User: The target is the PPM-type phosphatase domain-containing protein from Actinomycetes: MQRALLYDQRTPPSTVLAHLDQALEAITDQHVTTACLARIEPAQQGTWTLRWSTAGHPPPLLLTPDHQARYLHADPDLPLGVDVTQPRNDHTHTMPAGATVIFYTDGLIEHPKHPVETGLERLAALVTEHAALPLHDFVDALADHHPSNGHDDIAILALRTPRT

The starting design is an 81-residue minibinder: LLLPPIGPMIQIGPRTRIVEADDPRADERTLTAISPAGEIIRLRRERLPSGRWRVHALVEAPGGTLEIEIAEANEEAARRI

The two are predicted to dock like this:
């Protein structure tokens, strides 16, 4: 996860990704990469607005407070480094209290012997299986049961909204 | 200039910024930051015995405390937290 980029505090995630795309073009014209940037804000009592933008990134996975997992599908924008003129989109979702959203890199779902859809289904099942764990233990379980070998880059970020 | 690899990023609140005090060579670091809105952000980074990095963050806001957990599996990726 990139934490070295300090953002304008009200800049939409899609605008930040467009700025990154322009910066990548200025430094190199041969580097294609994926990214996902999200903002979380309080909404109405006990709920939170998740706003995100993807550049070729896999869809975020939502674990509801009743332990059901579903992907937050949206048509992804192009990866960074492909076309800086392409407009980028923001997406929103209202997270209930006690929900968990999981962002992850491709290494968590990709396997040389299986289509990506199988990896997505496996991850959703794994998240559901461990849904009751404290967040620390939950992330450990995901990291320990991933399908990749030791050469894949694995990054997992899980965010859990408070129950109150 | 070398740009870091791009993975999932979260910005909390409209005026919250993540304050990085990361030394990639330190095995355990902690940080407390306060957003312009008064939210208290407590970060702890550590390296697990397995070689994976762990970042735990708590964001104390009026609506309650958000909990964030981050894991990275290799040494190069983990140094970017």
């Amino acid at each position: 996860m990139q934490r070295a980029l300090l953002y304008d505090q009200r800049t939409p995630p899609s605008t930040v990704l467009a700025h990154l795309d322009q910066a990548l073009e200025a430094i190199t014209d041969q580097h294609v990469t994926t990214a996902c940037l999200a903002r979380i804000e309080p909404a109405q009592q006990g709920t939170w607005t998740l706003r995100w933008s993807t550049a070729g990134h896999p869809p975020p996975l939502l674990l509801t407070p009743d332990h059901q997992a579903r992907y937050l599908h949206a048509d992804p924008d192009l990866p960074l480094g492909v076309d800086v003129t392409q407009p980028r989109n923001d997406h929103t979702h209202t997270m209930p209290a006690g929900a968990t959203v999981i962002f992850y890199t491709d290494g968590l779902i990709e396997h040389p012997k299986h289509p990506v859809e199988t990896g997505l289904e496996r991850l959703a099942a794994l998240v559901t299986e461990h849904a009751a764990l404290p967040l620390h233990d939950f992330v450990d379980a995901l990291a320990d049961h991933h399908p990749s070998n030791g050469h894949d880059d694995i990054a997992i970020l899980a965010l859990r909204t408070p129950r109150t | 200039l070398l740009l870091p690899p791009i993975g999932p990023m979260i910005q909390i609140g409209p005026r919250t910024r993540i304050v990085e005090a990361d030394d990639p060579r330190a095995d355990e670091r902690t940080l407390t930051a306060i957003s312009p809105a008064g939210e208290i952000i407590r970060l702890r980074r550590e390296r697990l015995p397995s070689g994976r990095w762990r970042v735990h963050a708590l964001v104390e806001a009026p609506g309650g405390t958000l909990e964030i957990e981050i894991a990275e599996a290799n040494e190069e990726a983990a140094r970017r937290i």

Where do they meet?

Expert: The binder's seventh strand pairs with the target's backbone at Ile156, Ala158 and Arg160. Its side chains cover a hydrophobic target patch including Ile40, Trp48, Leu157 and Leu159, and reach the helix bearing Leu135. All structures and binding effects here are computed predictions, not experimental findings.

User: What happens with I68M and E69K together?

Expert: Binder Ile68 rests on target Leu157 and Leu159, while Glu69 lies against target Leu135, His136 and Val139, hydrogen bonding to His136. The candidate ranks worse than the start. No reliable pose emerges, and neither mutation can be singled out.

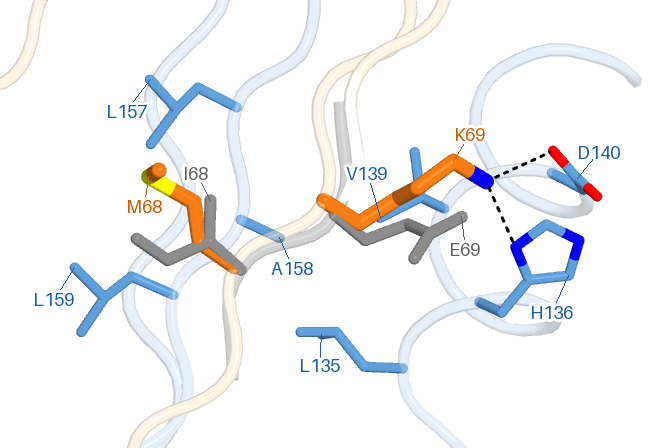
E69K and I68M near target His136 and Leu157, with old side chains gray, new ones orange and target residues blue. The close-ups each come from a single predicted structure, whose polar contacts are dashed; a bond that most other predictions lack is treated as absent in the text.

User: And L2E?

Expert: Binder Leu2 has no lasting target contact. Predicted affinity stays about the same. The pose shifts, but glutamate finds no partner either, which probably explains the tolerance.

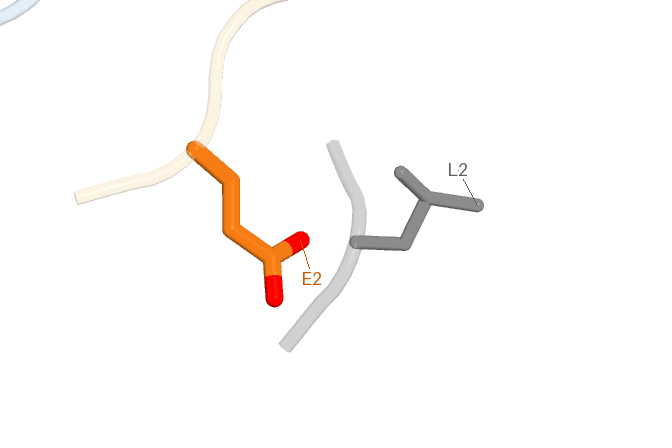
L2E, with the old binder laid onto the new pose and no target residue close enough to draw.

User: What about P8L with E69L?

Expert: Binder Pro8 touches target Phe103, and binder Glu69 faces the target helix. The ranking hardly moves. Leu8 meets target Leu157 in a shifted pose, and Leu69 keeps the helix packing without the His136 hydrogen bond, suggesting that bond is dispensable.

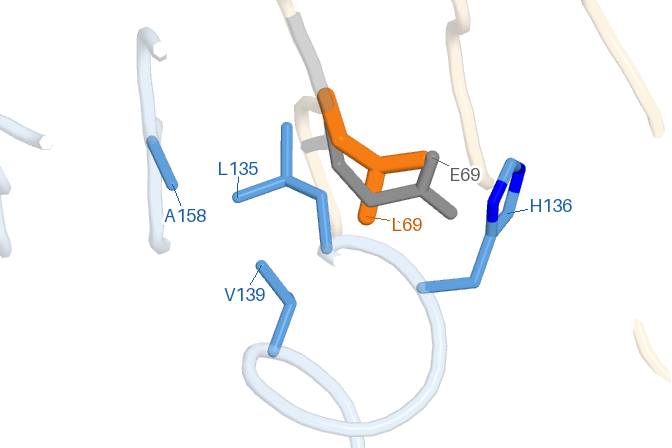
E69L beside target Leu135, His136 and Val139.

User: How do I10V and I81L fare?

Expert: Binder Ile10 grazes target Leu157, and binder Ile81 has no steady partner. This candidate ranks about level with the start. Val10 settles against target Ala38 and Leu157 while Leu81 stays free, so these conservative swaps seem only to rearrange the packing.

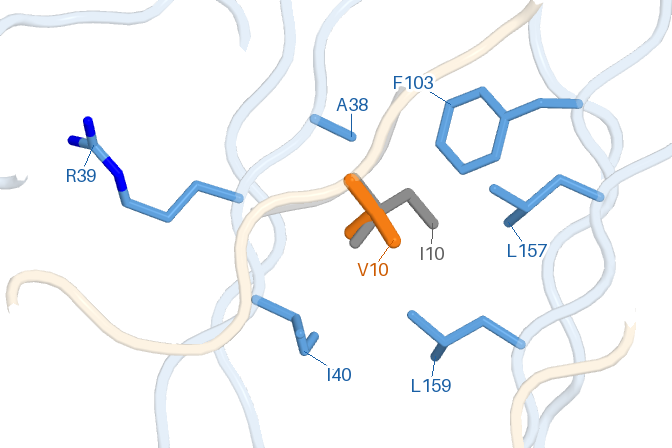
I10V among target Ala38, Phe103 and Leu157.

User: What does P8F do?

Expert: It replaces the binder's loop proline beside target Phe103. Predicted affinity is essentially unchanged. The ring reaches widely, including target Cys36, His57, Phe103 and Leu157, and the contacts don't explain why that brings no gain.

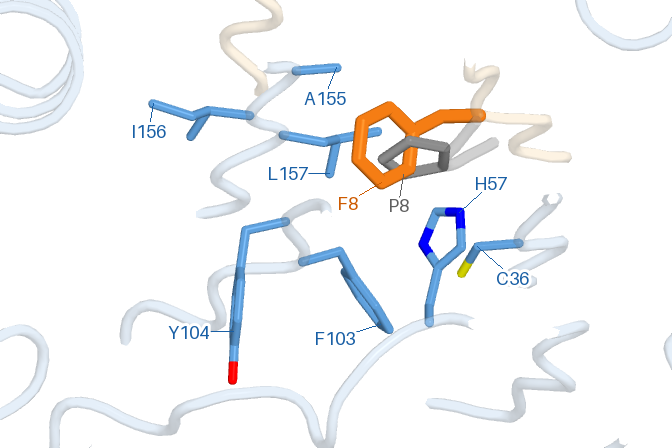
P8F with target Cys36, His57, Phe103 and Leu157.

User: And Q11L?

Expert: Binder Gln11, in the second strand, brushes target Asp8 and Arg39. The candidate ranks about the same. Leu11 leans on target Arg39 and pairs with Ala38's backbone, apparently with little net benefit.

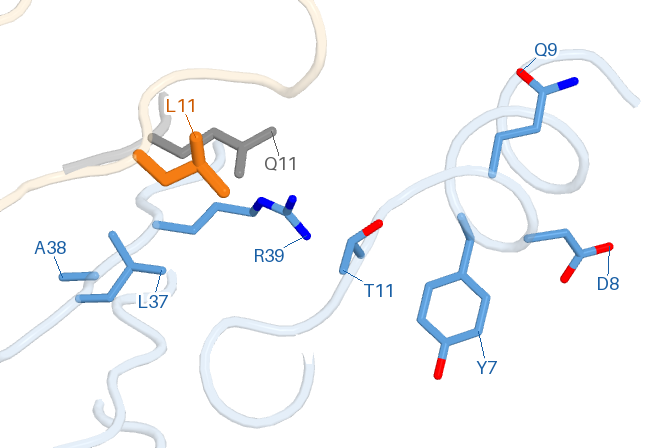
Q11L near target Asp8, Ala38 and Arg39.

User: How does G64L compare?

Expert: Gly64 sits in a binder loop, just reaching target Trp48 and Pro162. Predicted affinity falls sharply. There is no dependable pose to inspect, but the loop may need glycine's unusual backbone angles or lack room for leucine.

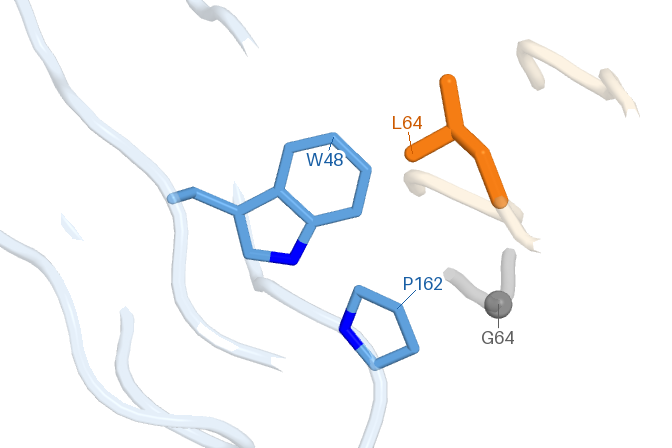
G64L beside target Trp48 and Pro162.

User: What about L66F?

Expert: Binder Leu66 nestles among target Ile40, Trp48, Thr161 and Pro162. The ranking holds steady. Phenylalanine keeps those partners and adds target Leu159 as the pose shifts, so the patch seems to accept a nonpolar ring of this size.

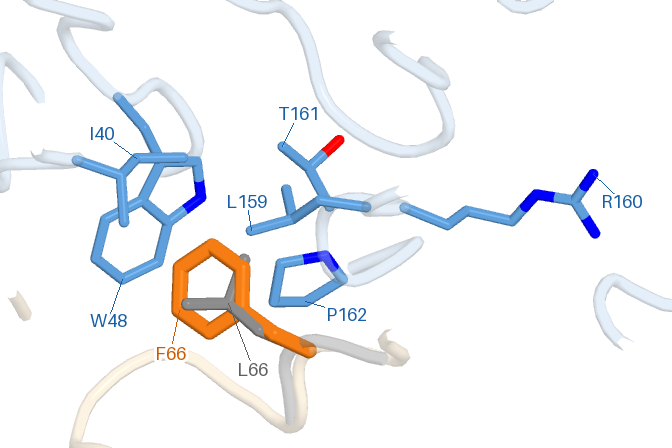
L66F among target Ile40, Trp48 and Leu159.

User: What comes of L3Y with I68M?

Expert: Binder Leu3, in the first strand, has no regular partner, and binder Ile68 lies on target Leu157 and Leu159. Predicted affinity remains much the same. Tyr3 reaches target Leu24 and His31, while Met68 only grazes target Leu135, Ala158 and Leu159, so new contacts may offset looser packing. Methionine's tolerance here hints that lysine causes the drop with I68M and E69K, though Tyr3 could be masking a cost.

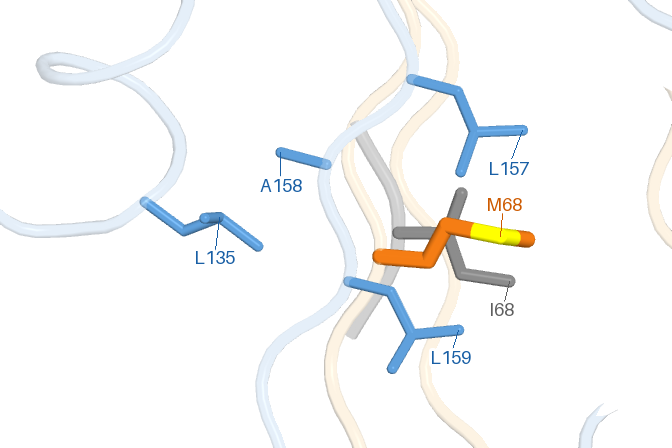
I68M near target Leu135, Leu157 and Leu159.

User: And L66Y?

Expert: This replaces the binder leucine by target Ile40 and Trp48, and is predicted to impair binding. The binder's placement is uncertain. Since phenylalanine is tolerated, the added hydroxyl may be costly to bury or too bulky.

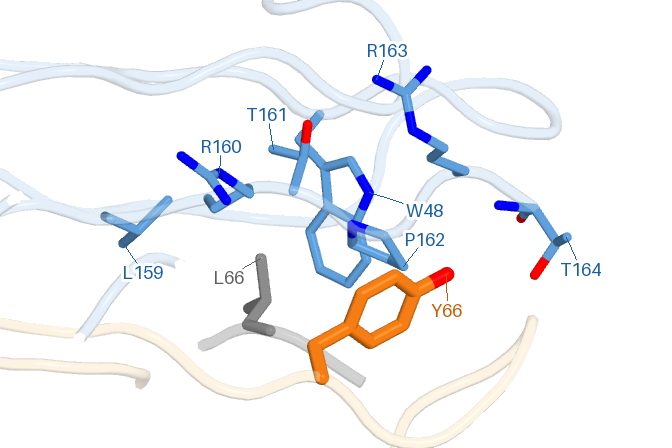
L66Y laid onto the earlier pose, near target Trp48, Leu159 and Pro162.

User: What does L66Q give?

Expert: Again the leucine on the hydrophobic patch goes, and predicted affinity decreases. No pose is trustworthy, though a polar amide is plausibly a poor match for that surface.

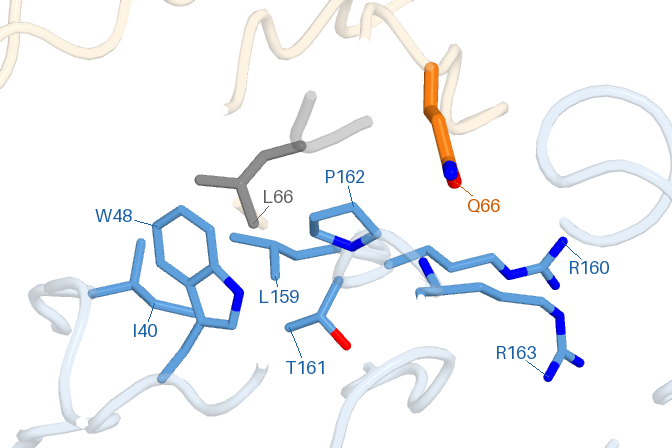
L66Q laid onto the earlier pose, near target Ile40, Trp48 and Leu159.

User: How about A73N?

Expert: Binder Ala73, just past the seventh strand, makes a backbone hydrogen bond with target Ile154. Predicted affinity rises greatly, making this the best design so far. Asn73 keeps that bond, adds side-chain bonds to the target backbone at Asp152 and Ile154, and lies against Asp153 and Ile154. Its amide probably anchors the strand's end in a way a methyl cannot. Binder Arg52 also gains a salt bridge to target Asp140.

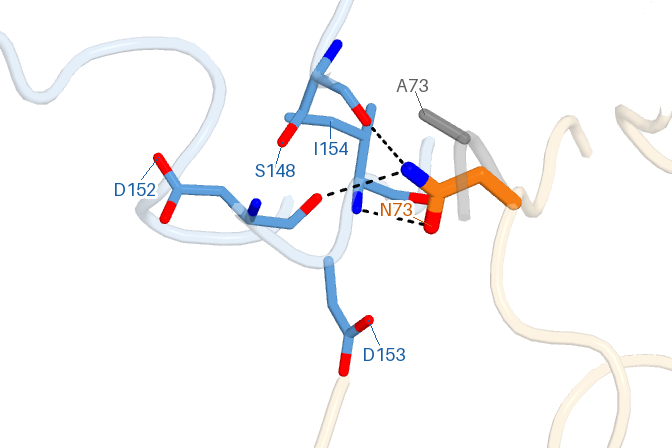
A73N with target Asp152, Asp153 and Ile154.

User: With Asn73 carried forward, what does A61L do?

Expert: Binder Ala61 now touches target Trp48 from a loop. Predicted affinity barely changes. Leucine meets the same tryptophan and nothing new, so its extra bulk appears unused.

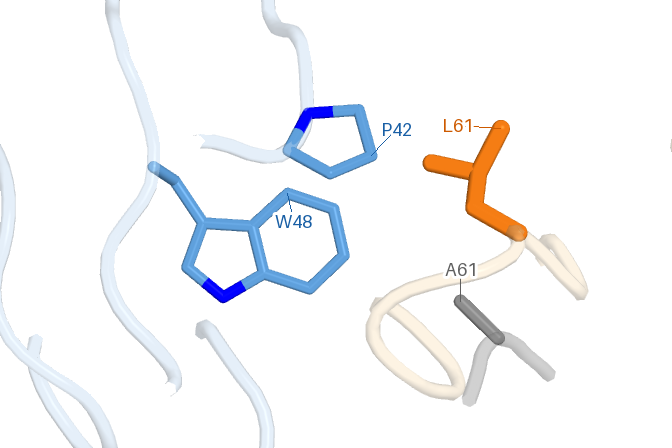
A61L near target Pro42 and Trp48.

User: And P5I with E72I?

Expert: Binder Pro5 skims target Thr33 and Thr34, while Glu72 skims target Ile154 and Ala155. The candidate ranks higher, and both mutations stay. Each isoleucine makes the same faint contacts, which leaves the gain unexplained. Both positions lie in strands, a shape isoleucine favors, but neither mutation can be credited alone.

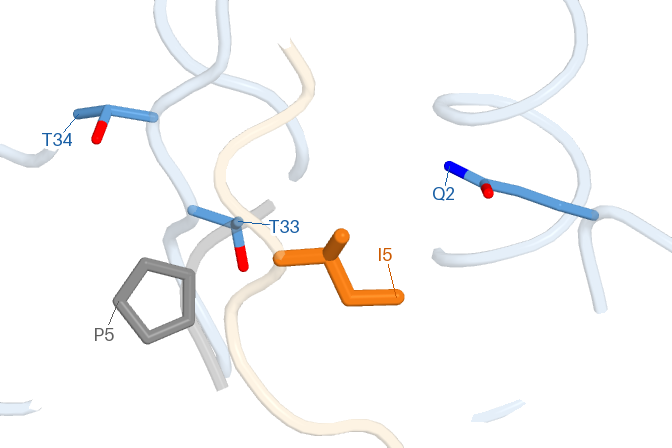
P5I near target Gln2, Thr33 and Thr34.

User: What happens with P4L?

Expert: Binder Pro4, in the first strand, makes no lasting contact with the target. Predicted affinity increases, and Leu4 joins the best design so far. In a shifted pose it lies against target Leu5 and Leu37. Binder Leu1 now pairs with the backbone of target Ile40, and binder Leu2 meets target Tyr7 and Arg39, while binder Pro8 and Met9 lose contacts. Proline lacks a backbone NH and disrupts strands, so replacing it probably lets this segment lie along the target.

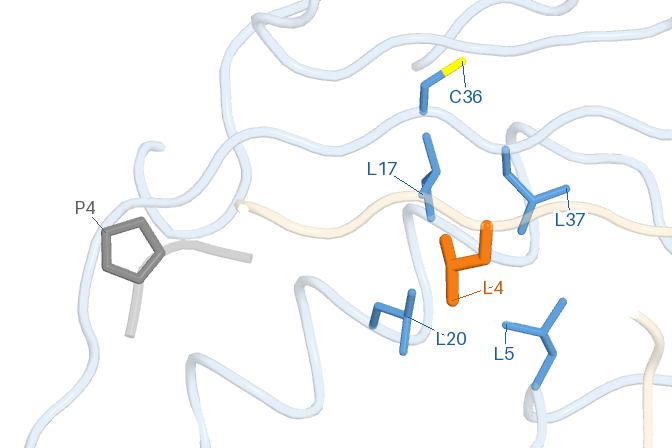
P4L near target Leu5, Cys36 and Leu37, with the old binder laid onto the new pose.

User: How does L1V fare?

Expert: Binder Leu1 holds target Ile40 through its backbone alone. The mutation is predicted to improve binding and is carried forward. Val1 keeps the hydrogen bond and also presses against Ile40, while binder Leu2 and Pro14 pick up target Leu6. Valine branches close to the backbone and favors strands, which may steady this end of the chain.

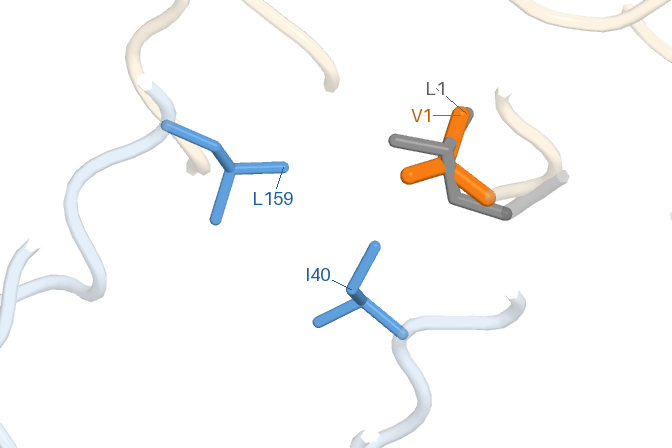
L1V beside target Ile40 and Leu159.

User: And L66W?

Expert: In the best design so far, binder Leu66 sits among target Ile40, Trp48, Leu159 and Thr161. The candidate ranks lower. Tryptophan keeps the first three and trades Thr161 for Pro162, but binder Val1 and Leu3 lose their hold on target Ile40. The large ring likely crowds the first strand off the patch they share.

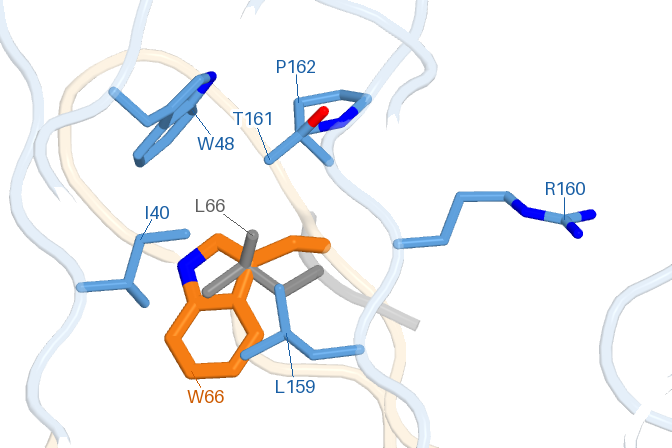
L66W among target Ile40, Trp48, Leu159 and Pro162.

User: What about I5S with I68K?

Expert: Binder Ile5 now pairs with the backbone of target Cys36 and touches target Phe103, while binder Ile68 covers target Leu157 and Leu159. Predicted affinity falls steeply. Ser5 only brushes Cys36, Lys68 keeps just Leu157, and the pose shifts, parting binder Val1 from target Ile40. Both mutations put polar groups on nonpolar surface, so either or both could be responsible.

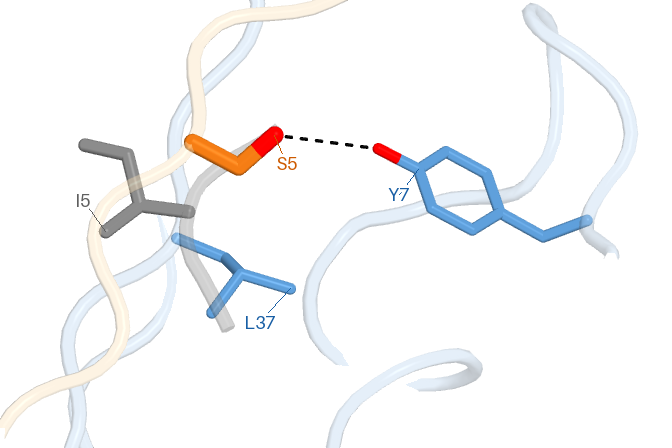
I5S near target Tyr7 and Leu37, with the old binder laid onto the new pose.

User: Which design is best overall?

Expert: The one carrying L1V, P4L, P5I, E72I and A73N, which ranks far better than the start and has a confidently predicted interface: VLLLIIGPMIQIGPRTRIVEADDPRADERTLTAISPAGEIIRLRRERLPSGRWRVHALVEAPGGTLEIEIAINNEEAARRI

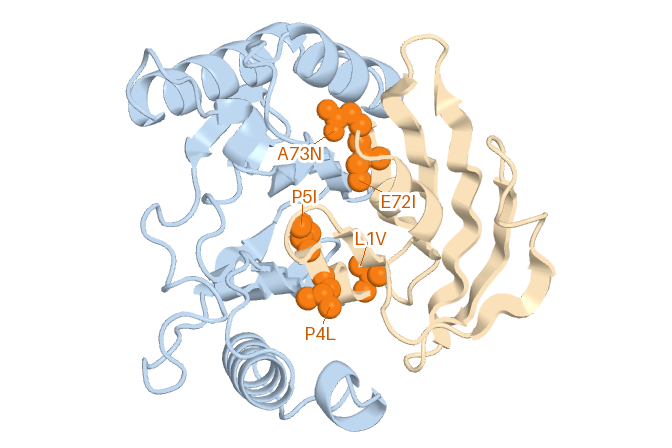
The final complex, with the target pale blue, the binder pale orange and side chains that differ from the start as orange spheres.

User: What does this target want from a binder?

Expert: The predictions favor two binder strands pairing with the target's backbone. The first runs along target Cys36, Ala38 and Ile40, and does best with nonpolar residues such as Val1, Leu3, Leu4 and Ile5. The seventh lays Leu66, Ile68 and Ile70 over the target patch around Trp48, Leu157 and Leu159. Just beyond it, Asn73 supplies an amide that bonds to the target backbone. Binder Arg52 and Arg54 add salt bridges to target Asp140, though no candidate tests their worth.

The predictions also favor keeping binder Gly64 and a moderately sized nonpolar side chain at position 66, where tyrosine, glutamine and tryptophan all rank worse. They argue against proline at position 4 and, less certainly because the mutations come in pairs, against serine at 5 and lysine at 68 or 69.